Q: The target is endoribonuclease YbeY from 16SrXII, possibly a single domain of it: MKIQIHNHTSFKIDSYQQLLIQLFSQIKENNQMHLVFVTKEKIKQLNTFFRKKNFVTDVLSFPNEFSFNPNLKDDSLGDVFICFEQAQLQAQKLLHSLEREIAFLVVHGFLHLKGYQHNNEEELEKMIHLQEKILKKINLERKK

The starting nanobody is: EVQLVESGGGLVQAGGSLRLSCVASGIDLESNRQAWYRQPPGNERDWVATIRGQVTMEADSVKGRFTVSRDNAKNTLYLQMNSLEPEDTATYYCWDSKGSIWGQGTLVTVSS

This is the structural model for those sequences.
Amino acid sequence: MKIQIHNHTSFKIDSYQQLLIQLFSQIKENNQMHLVFVTKEKIKQLNTFFRKKNFVTDVLSFPNEFSFNPNLKDDSLGDVFICFEQAQLQAQKLLHSLEREIAFLVVHGFLHLKGYQHNNEEELEKMIHLQEKILKKINLERKK
Amino acid sequence: EVQLVESGGGLVQAGGSLRLSCVASGIDLESNRQAWYRQPPGNERDWVATIRGQVTMEADSVKGRFTVSRDNAKNTLYLQMNSLEPEDTATYYCWDSKGSIWGQGTLVTVSS
């Protein structure tokens, strides 16, 4: 799967970009997605305007409703916005690497673009299982 | 009635600049996602740039040369195209996510 990565932060993302390109190269999907690293201020603005929630979040996913078009060279599943600062905070609190936290959030956003949801415990467990299976492709799965 | 109308295309020499405009009627661009696509002669439409809220995304082939922006008061999407290359020759289309609406396109020809 092809991903387009954009950095709207002052943080260096080169190692995360390489890791994510490697991960998604192992995923069978004809459409691409856009991944955007943003600041906490920017993701709060997006969350406020598009979700009517006035707080910082870790990830926002915007699926494309009409992504199929026979005249397009590349089609997109949608956009995933990652708050880099929130990922840093969560990696520290959860006592795992920032690489794992970023990859986890990106895979989570990807599954939302594919139509997965977590409105109940069964859906959440299925989604977490798929996320960990994908993360295993780059040895970033949860360790016992 | 929903309509997107592109303008600002033309013939330009390599290294030159153009500014494309896309005026929307019947929809409010600020609430949606907009993109520019281009269709080189005899080829499929390629993604060029996207804007959602105040966040922009550009294809690698145009990064640093093209800038997408939106004037919400004029309900108009822009594409500023700098350092144009012959490979940028294409019909440029604007797109809005609400109902997947396309404009008619504006032709850009970059001569060597």
């Amino acid at each position: 799967m092809k991903i387009q990565i954009h950095n709207h932060t002052s943080f260096k993302i080169d190692s995360y970009q390489q890791l994510l390109i490697q991960l998604f190269s192992q995923i069978k999907e004809n459409n691409q997605m856009h991944l955007v690293f943003v600041t906490k201020e920017k993701i709060k603005q997006l969350n406020t305007f598009f979700r009517k929630k006035n707080f910082v979040t870790d990830v926002l996913s915007f699926p494309n409703e009409f992504s199929f078009n026979p005249n397009l060279k590349d089609d997109s599943l949608g956009d995933v916005f990652i708050c880099f600062e929130q990922a840093q905070l969560q990696a520290q609190k959860l006592l795992h690497s920032l690489e794992r936290e970023i990859a986890f959030l990106v895979v989570h956003g990807f599954l939302h673009l594919k139509g997965y949801q977590h409105n109940n415990e069964e859906e959440l467990e299925k989604m977490i299982h798929l996320q960990e299976k994908i993360l295993k492709k780059i040895n970033l799965e949860r360790k016992k | 009635e929903v309509q997107l109308v592109e303008s600002g295309g033309g013939l330009v020499q390599a290294g030159g600049s153009l500014r494309l405009s896309c005026v929307a009627s019947g929809i409010d661009l600020e609430s949606n996602r907009q993109a520019w696509y281009r269709q080189p002669p005899g080829n499929e439409r390629d993604w060029v740039a996207t804007i959602r809220g105040q966040v922009t995304m550009e294809a690698d082939s145009v990064k640093g040369r093209f800038t997408v922006s939106r004037d919400n008061a004029k309900n108009t999407l822009y594409l500023q195209m700098n350092s144009l290359e012959p490979e940028d020759t294409a019909t440029y289309y604007c797109w809005d996510s609400k109902g997947s609406i396309w404009g008619q396109g504006t032709l850009v020809t970059v001569s060597s």

How does this design sit on the target?

A: The structures and binding outcomes here all come from computation, not experiment. Residues are numbered sequentially along each chain, not by an antibody scheme.

The binder's CDR2 lies across the target's strands and an adjoining helix. Its Arg52 meets target Phe50, Phe62 and Phe81, while its Val55 and Met57 cover neighboring surface. Binder Arg33 and Arg52 both form salt bridges with target Asp79, and binder Glu30 rests against target Phe49. The nanobody's framework holds the target's loop from Asn71 to Lys73.

Q: The first trial makes S31D and M57L in the binder. Is that predicted to be at least as good as the start?

A: No, it falls far short, with no reliable pose. Binder Ser31 only grazes target Phe49 and Phe50, whereas Met57 lies against target His6, His34, Val36, Asp79 and Phe81. Shorter, branched leucine may fit that surface poorly, but the two mutations cannot be separated here.

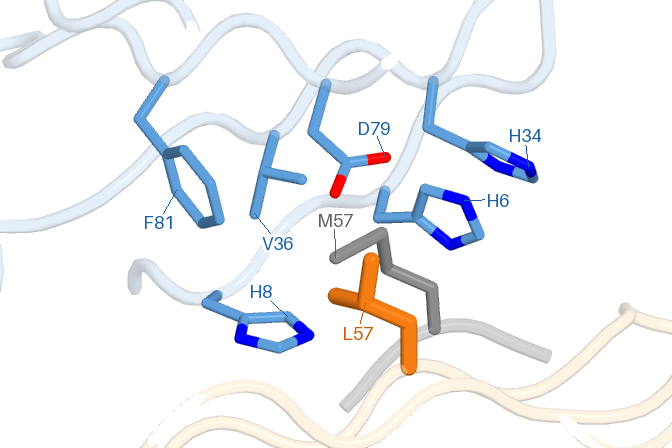
M57L near target His6, His34, Val36, Asp79 and Phe81, with the old side chain gray, the new one orange and target residues blue. Each close-up shows one of several predicted models, with close polar atoms joined by dashes; a bond that most other predictions lack is treated as absent in the text.

Q: What do R33E and G99R do to predicted affinity?

A: They lower it sharply, and no dependable complex emerges. Glutamate replaces the binder arginine paired with target Asp79, plausibly turning attraction into repulsion. Binder Gly99, in CDR3, only brushes target Phe66 beforehand, and arginine's effect there is unknown.

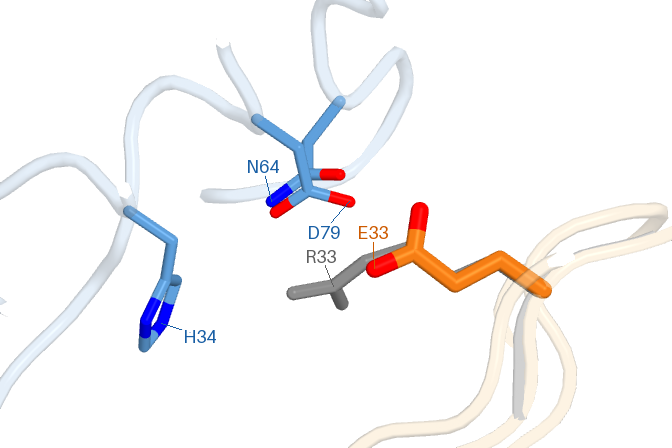
R33E laid onto the earlier pose, near target His34, Asn64 and Asp79.

Q: Is R33K with R52Y an improvement on the best design so far?

A: No, it is a predicted step backward. Binder Lys33 keeps the salt bridge to target Asp79 and adds a hydrogen bond to target Asn64. Binder Tyr52 still meets the three phenylalanines but has no charge to pair with Asp79, which may be the cost. Binder Val55 and Met57 also lose some contacts.

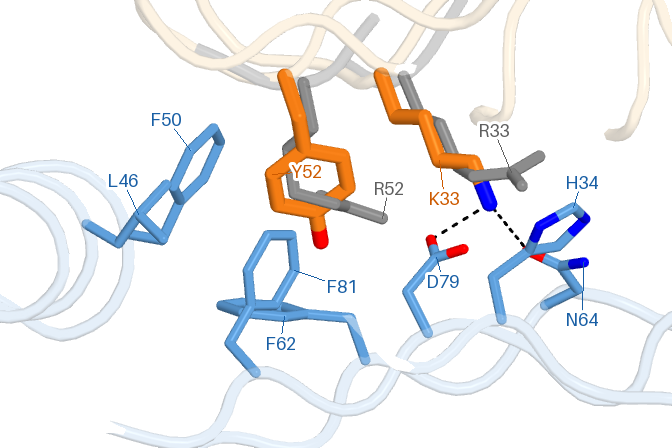
R52Y and R33K among target Phe50, Phe62, Asn64, Asp79 and Phe81.

Q: How is binding affected by R52W and G53E?

A: Very negatively in the prediction, which finds no trustworthy pose. Tryptophan at binder position 52 cannot form arginine's salt bridge, and glutamate adds bulk and charge where binder Gly53 skims target Phe50. Either could disrupt CDR2.

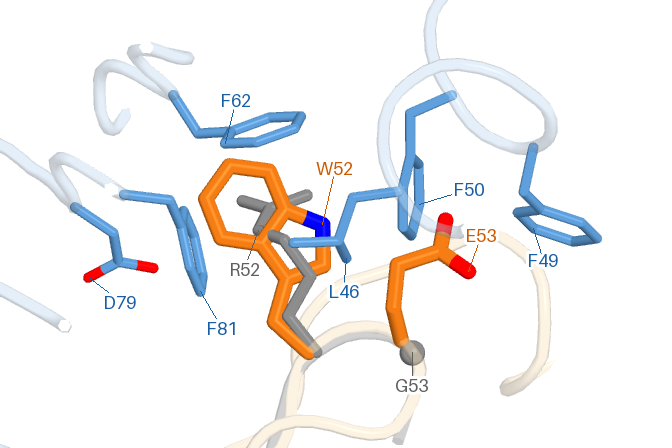
R52W and G53E laid onto the earlier pose, near target Phe50, Phe62, Asp79 and Phe81.

Q: With G53L and V55F, would you expect a stronger or weaker binder?

A: Weaker, by prediction. Binder Leu53 reaches target Phe49, and binder Phe55 adds target Val38 to valine's contacts with His8, Lys42, Leu46 and Phe81. Other small gains appear, though binder Trp47 leaves target His6. The mostly richer contacts do not explain the decline.

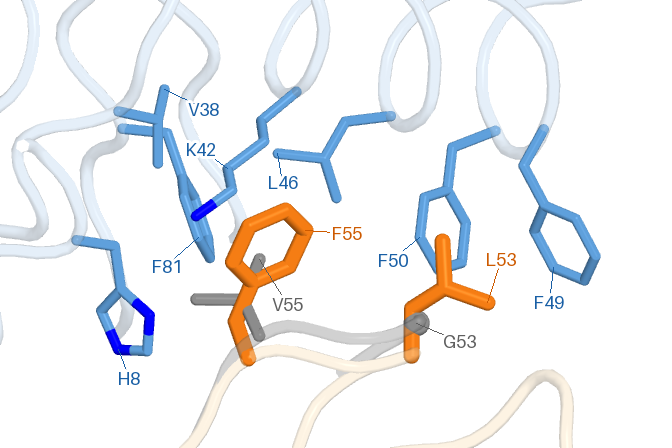
V55F and G53L beside target Val38, Lys42, Leu46, Phe49 and Phe81.

Q: Up, down or flat: binding after E30Q and R33S?

A: Down, as modelled. Binder Gln30 lets go of target Phe49, and binder Ser33 offers target Asp79 a hydrogen bond in place of a salt bridge. The pose shifts, and several framework contacts with the target's Asn71 to Lys73 loop disappear. Either lost charge might have helped position the nanobody.

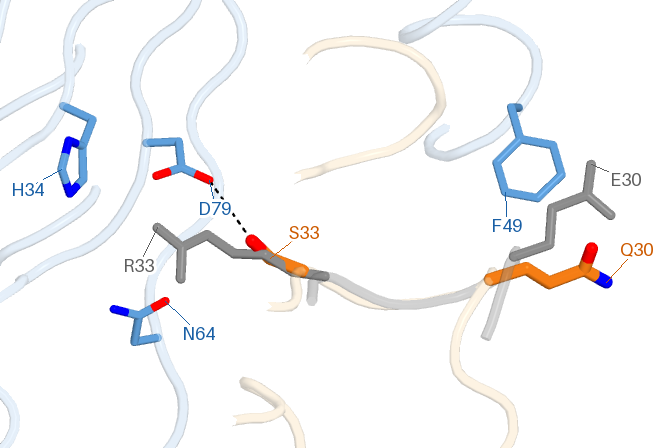
R33S and E30Q with target His34, Phe49, Asn64 and Asp79.

Q: Does a variant with E30Y and R33H at least match the best design so far?

A: No, it is predicted to be far worse, and its placement is uncertain. Histidine at binder position 33 is shorter than arginine and mostly neutral, so probably a poorer partner for target Asp79. Whether binder Tyr30 could stack against target Phe49 remains unknown.

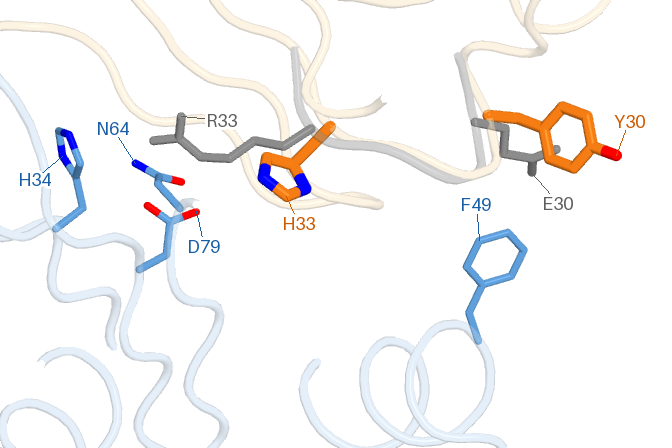
R33H and E30Y laid onto the earlier pose, near target Phe49, Asn64 and Asp79.

Q: What do R33K and S100W do to affinity?

A: They lower predicted affinity greatly, leaving no credible pose. Lysine preserves the charge at binder position 33 and was compatible with a pose earlier. That casts some suspicion on bulky tryptophan in CDR3, where binder Ser100 only just reaches target Phe66.

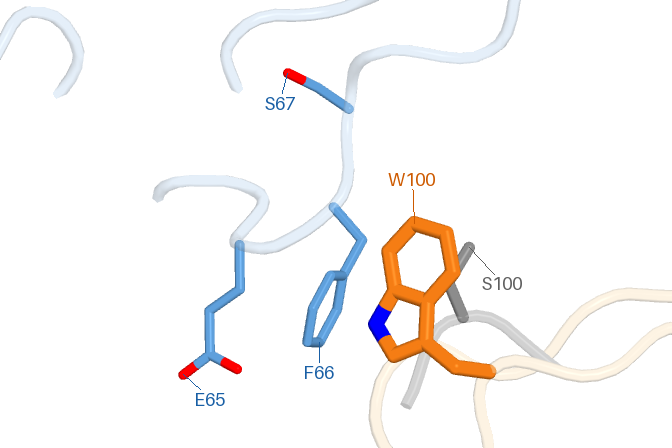
S100W laid onto the earlier pose, beside target Glu65, Phe66 and Ser67.

Q: Is R33D with S100D an improvement?

A: No, the prediction is a long step backward, without a settled complex. Binder Asp33 would face target Asp79, and binder Asp100 would lie near target Glu65. Repulsion is plausible at either site.

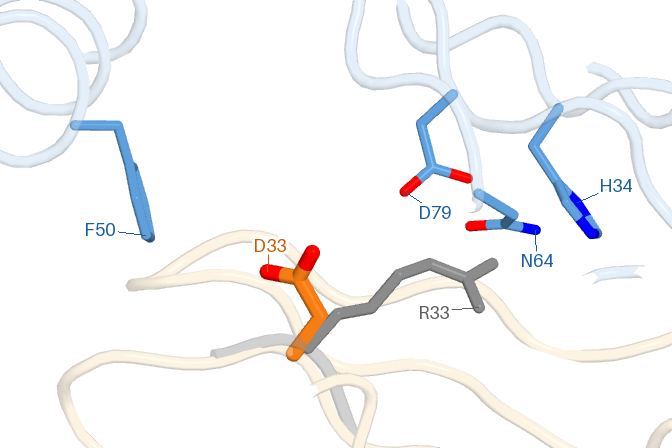
R33D laid onto the earlier pose, near target His34, Phe50, Asn64 and Asp79.

Q: How does binding respond to M57L and G99Y?

A: It is predicted to suffer badly. Binder Leu57 retains target His6, His34 and Val36 but loses Asp79 and Phe81, suggesting that methionine's reach matters. Binder Tyr99 finds no lasting partner. Binder Arg45 also stops resting against target Leu72, and binder Val55 against target His8.

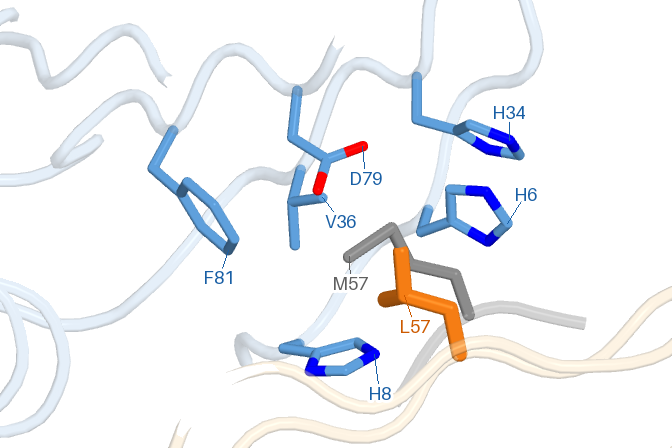
M57L with target His6, His34, Val36, Asp79 and Phe81.

Q: Would R33I and S100Y give a stronger or weaker binder?

A: A much weaker one is predicted, with no convincing pose. Isoleucine at binder position 33 can offer target Asp79 neither charge nor a side-chain hydrogen bond. Tyrosine at binder position 100 might also crowd the target's Phe66 loop.

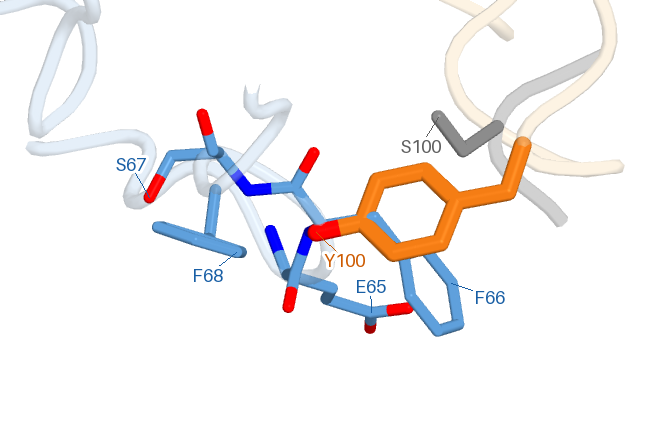
S100Y laid onto the earlier pose, beside target Glu65, Phe66, Ser67 and Phe68.

Q: Up, down or flat after S31D and Q54G?

A: Up, by prediction, so both mutations carry forward into the best design so far. Binder Asp31 grazes target Phe49 and Phe50 as serine did, and binder Gly54 gives up a faint contact with target Lys42. The contacts do not explain the gain, though glycine might let CDR2 bend more comfortably.

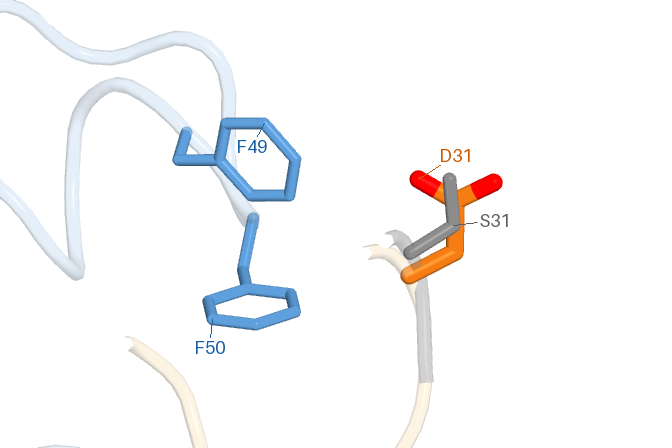
S31D beside target Phe49 and Phe50.

Q: Do D31V and M57Y, added to that design, match or beat it?

A: No, the variant is predicted to fall short. Binder Val31 sits more closely against target Phe49. Binder Tyr57 keeps target His6, His34 and Val36, and its contact with Asp79 becomes a hydrogen bond. Binder Arg33 also gains one to target Asn64. Nothing here clearly accounts for the loss.

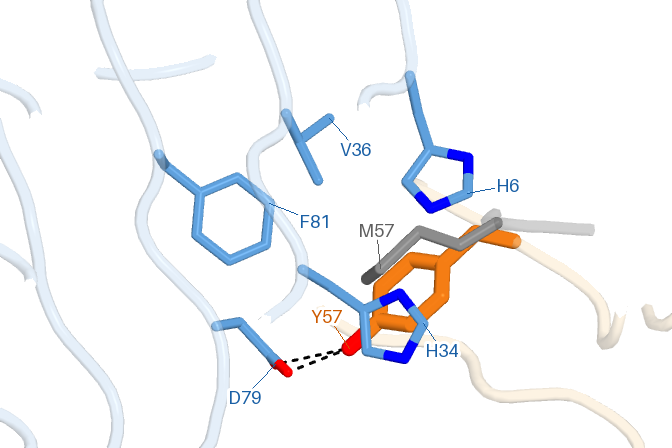
M57Y among target His6, His34, Val36, Asp79 and Phe81.

Q: What do T56S and G99R do to affinity?

A: They raise it in the prediction, and both are kept. Binder Ser56 preserves threonine's backbone hydrogen bond to target His8, while binder Arg99 has no stable partner. Elsewhere, binder Asp31 and Asn32 settle against target Phe49, and binder Tyr37 against target Phe66. That resettling may outweigh the salt bridge that binder Arg33 loses with target Asp79.

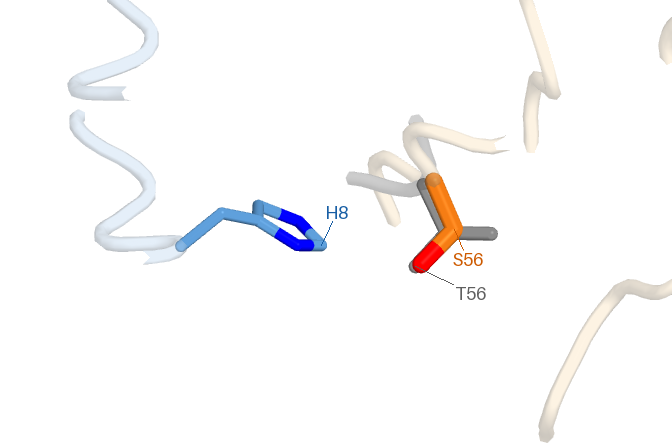
T56S next to target His8.

Q: Is Q34L with M57L an improvement on the best design so far?

A: No, it is a large predicted setback. Binder position 34 has no persistent target contact either way, and binder Leu57 again misses target Asp79. Binder Asn32 loses target Phe49, and binder Tyr37 loses target Phe66 and a hydrogen bond to Asp74. Binder Asp46 pairs with target Lys73 but also nears the like-charged Asp74. Leu57 is common to three large losses, which implicates it without isolating it.

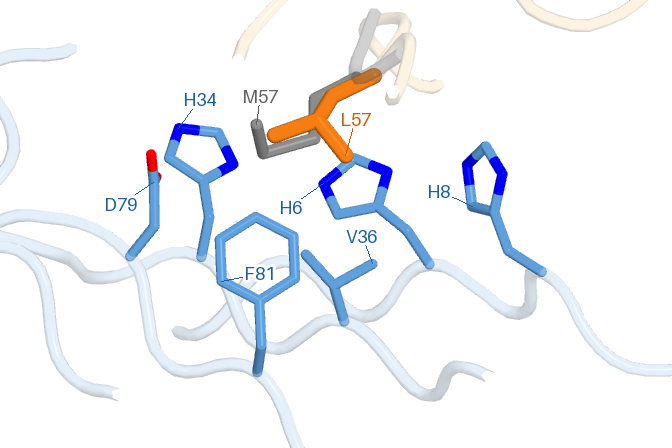
M57L near target His6, His8, His34, Val36 and Asp79.

Q: How is binding affected by E30D and R33K?

A: Positively, as computed, and both mutations carry forward. Binder Asp30 stays against target Phe49. Binder Arg33 by now only skims target Phe50 and Asn64, whereas lysine makes a hydrogen bond to Asn64 and a salt bridge to Glu65. These may repay the hydrogen bond that binder Trp95 loses to Glu65. R33K appeared in two losing pairs, so its partner mutation or the surrounding design seems to matter.

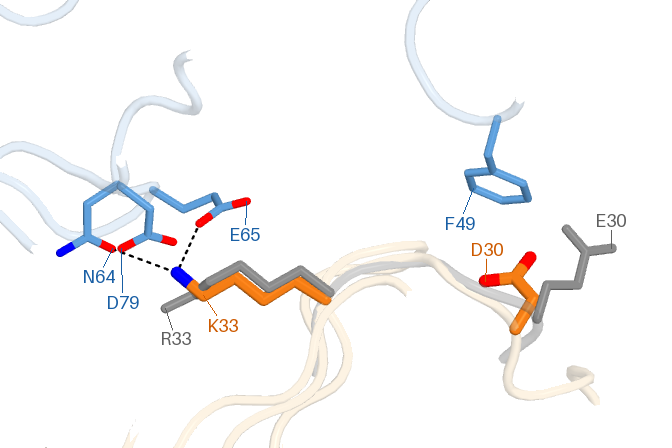
R33K and E30D with target Phe49, Asn64, Glu65 and Asp79.

Q: Stronger or weaker with N32L and G54Q?

A: Much weaker, by prediction, so neither is kept. Binder Leu32 leaves target Phe49 and merely brushes Phe50, while the restored binder Gln54 grazes target Lys42 and Gln45. Binder Lys33 switches from target Glu65 to Asp79, and binder Tyr37 trades target Phe66 and its Asp74 hydrogen bond for Leu72. Either mutation could be undoing the earlier resettling.

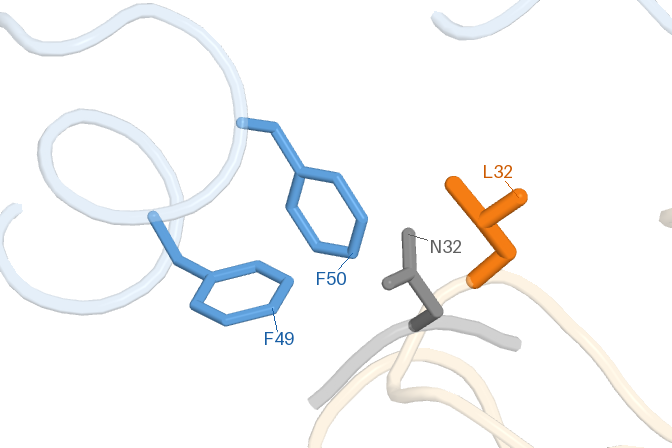
N32L beside target Phe49 and Phe50.

Q: Which design is best overall?

A: The one carrying E30D, S31D, R33K, Q54G, T56S and G99R. It is predicted to bind far better than the start, with a confidently modelled interface.

Its sequence is: EVQLVESGGGLVQAGGSLRLSCVASGIDLDDNKQAWYRQPPGNERDWVATIRGGVSMEADSVKGRFTVSRDNAKNTLYLQMNSLEPEDTATYYCWDSKRSIWGQGTLVTVSS

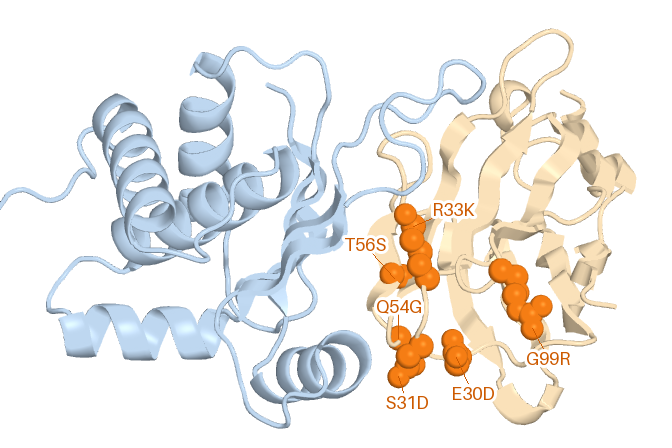
The whole final complex, with the target pale blue, the binder pale orange and side chains that differ from the start as orange spheres.

Q: What does this target want from a binder?

A: The predictions favor a CDR2 that fits closely over the target's strands. Binder Arg52 combines contact with target Phe50, Phe62 and Phe81 and a salt bridge to Asp79. Slender, flexible Met57 spans target His6, His34, Val36 and Asp79. Between them, the favored residues are small: Gly53, Gly54, Val55 and Ser56.

In CDR1, they favor small polar or acidic residues at binder positions 30 to 32, against target Phe49, and a long positive side chain at 33, near target Asn64, Glu65 and Asp79. Binder Tyr37, Arg45, Trp47, Trp95 and Trp102 together hold the target's loop around Phe66 and Leu72 to Asp74.

They disfavor acidic or neutral residues at binder position 33, aromatics at 52, leucine or tyrosine at 57, and aromatics or aspartate at 100. Every mutation came in a pair, so these preferences are inferences, and added hydrophobic contact is no guarantee of better predicted binding.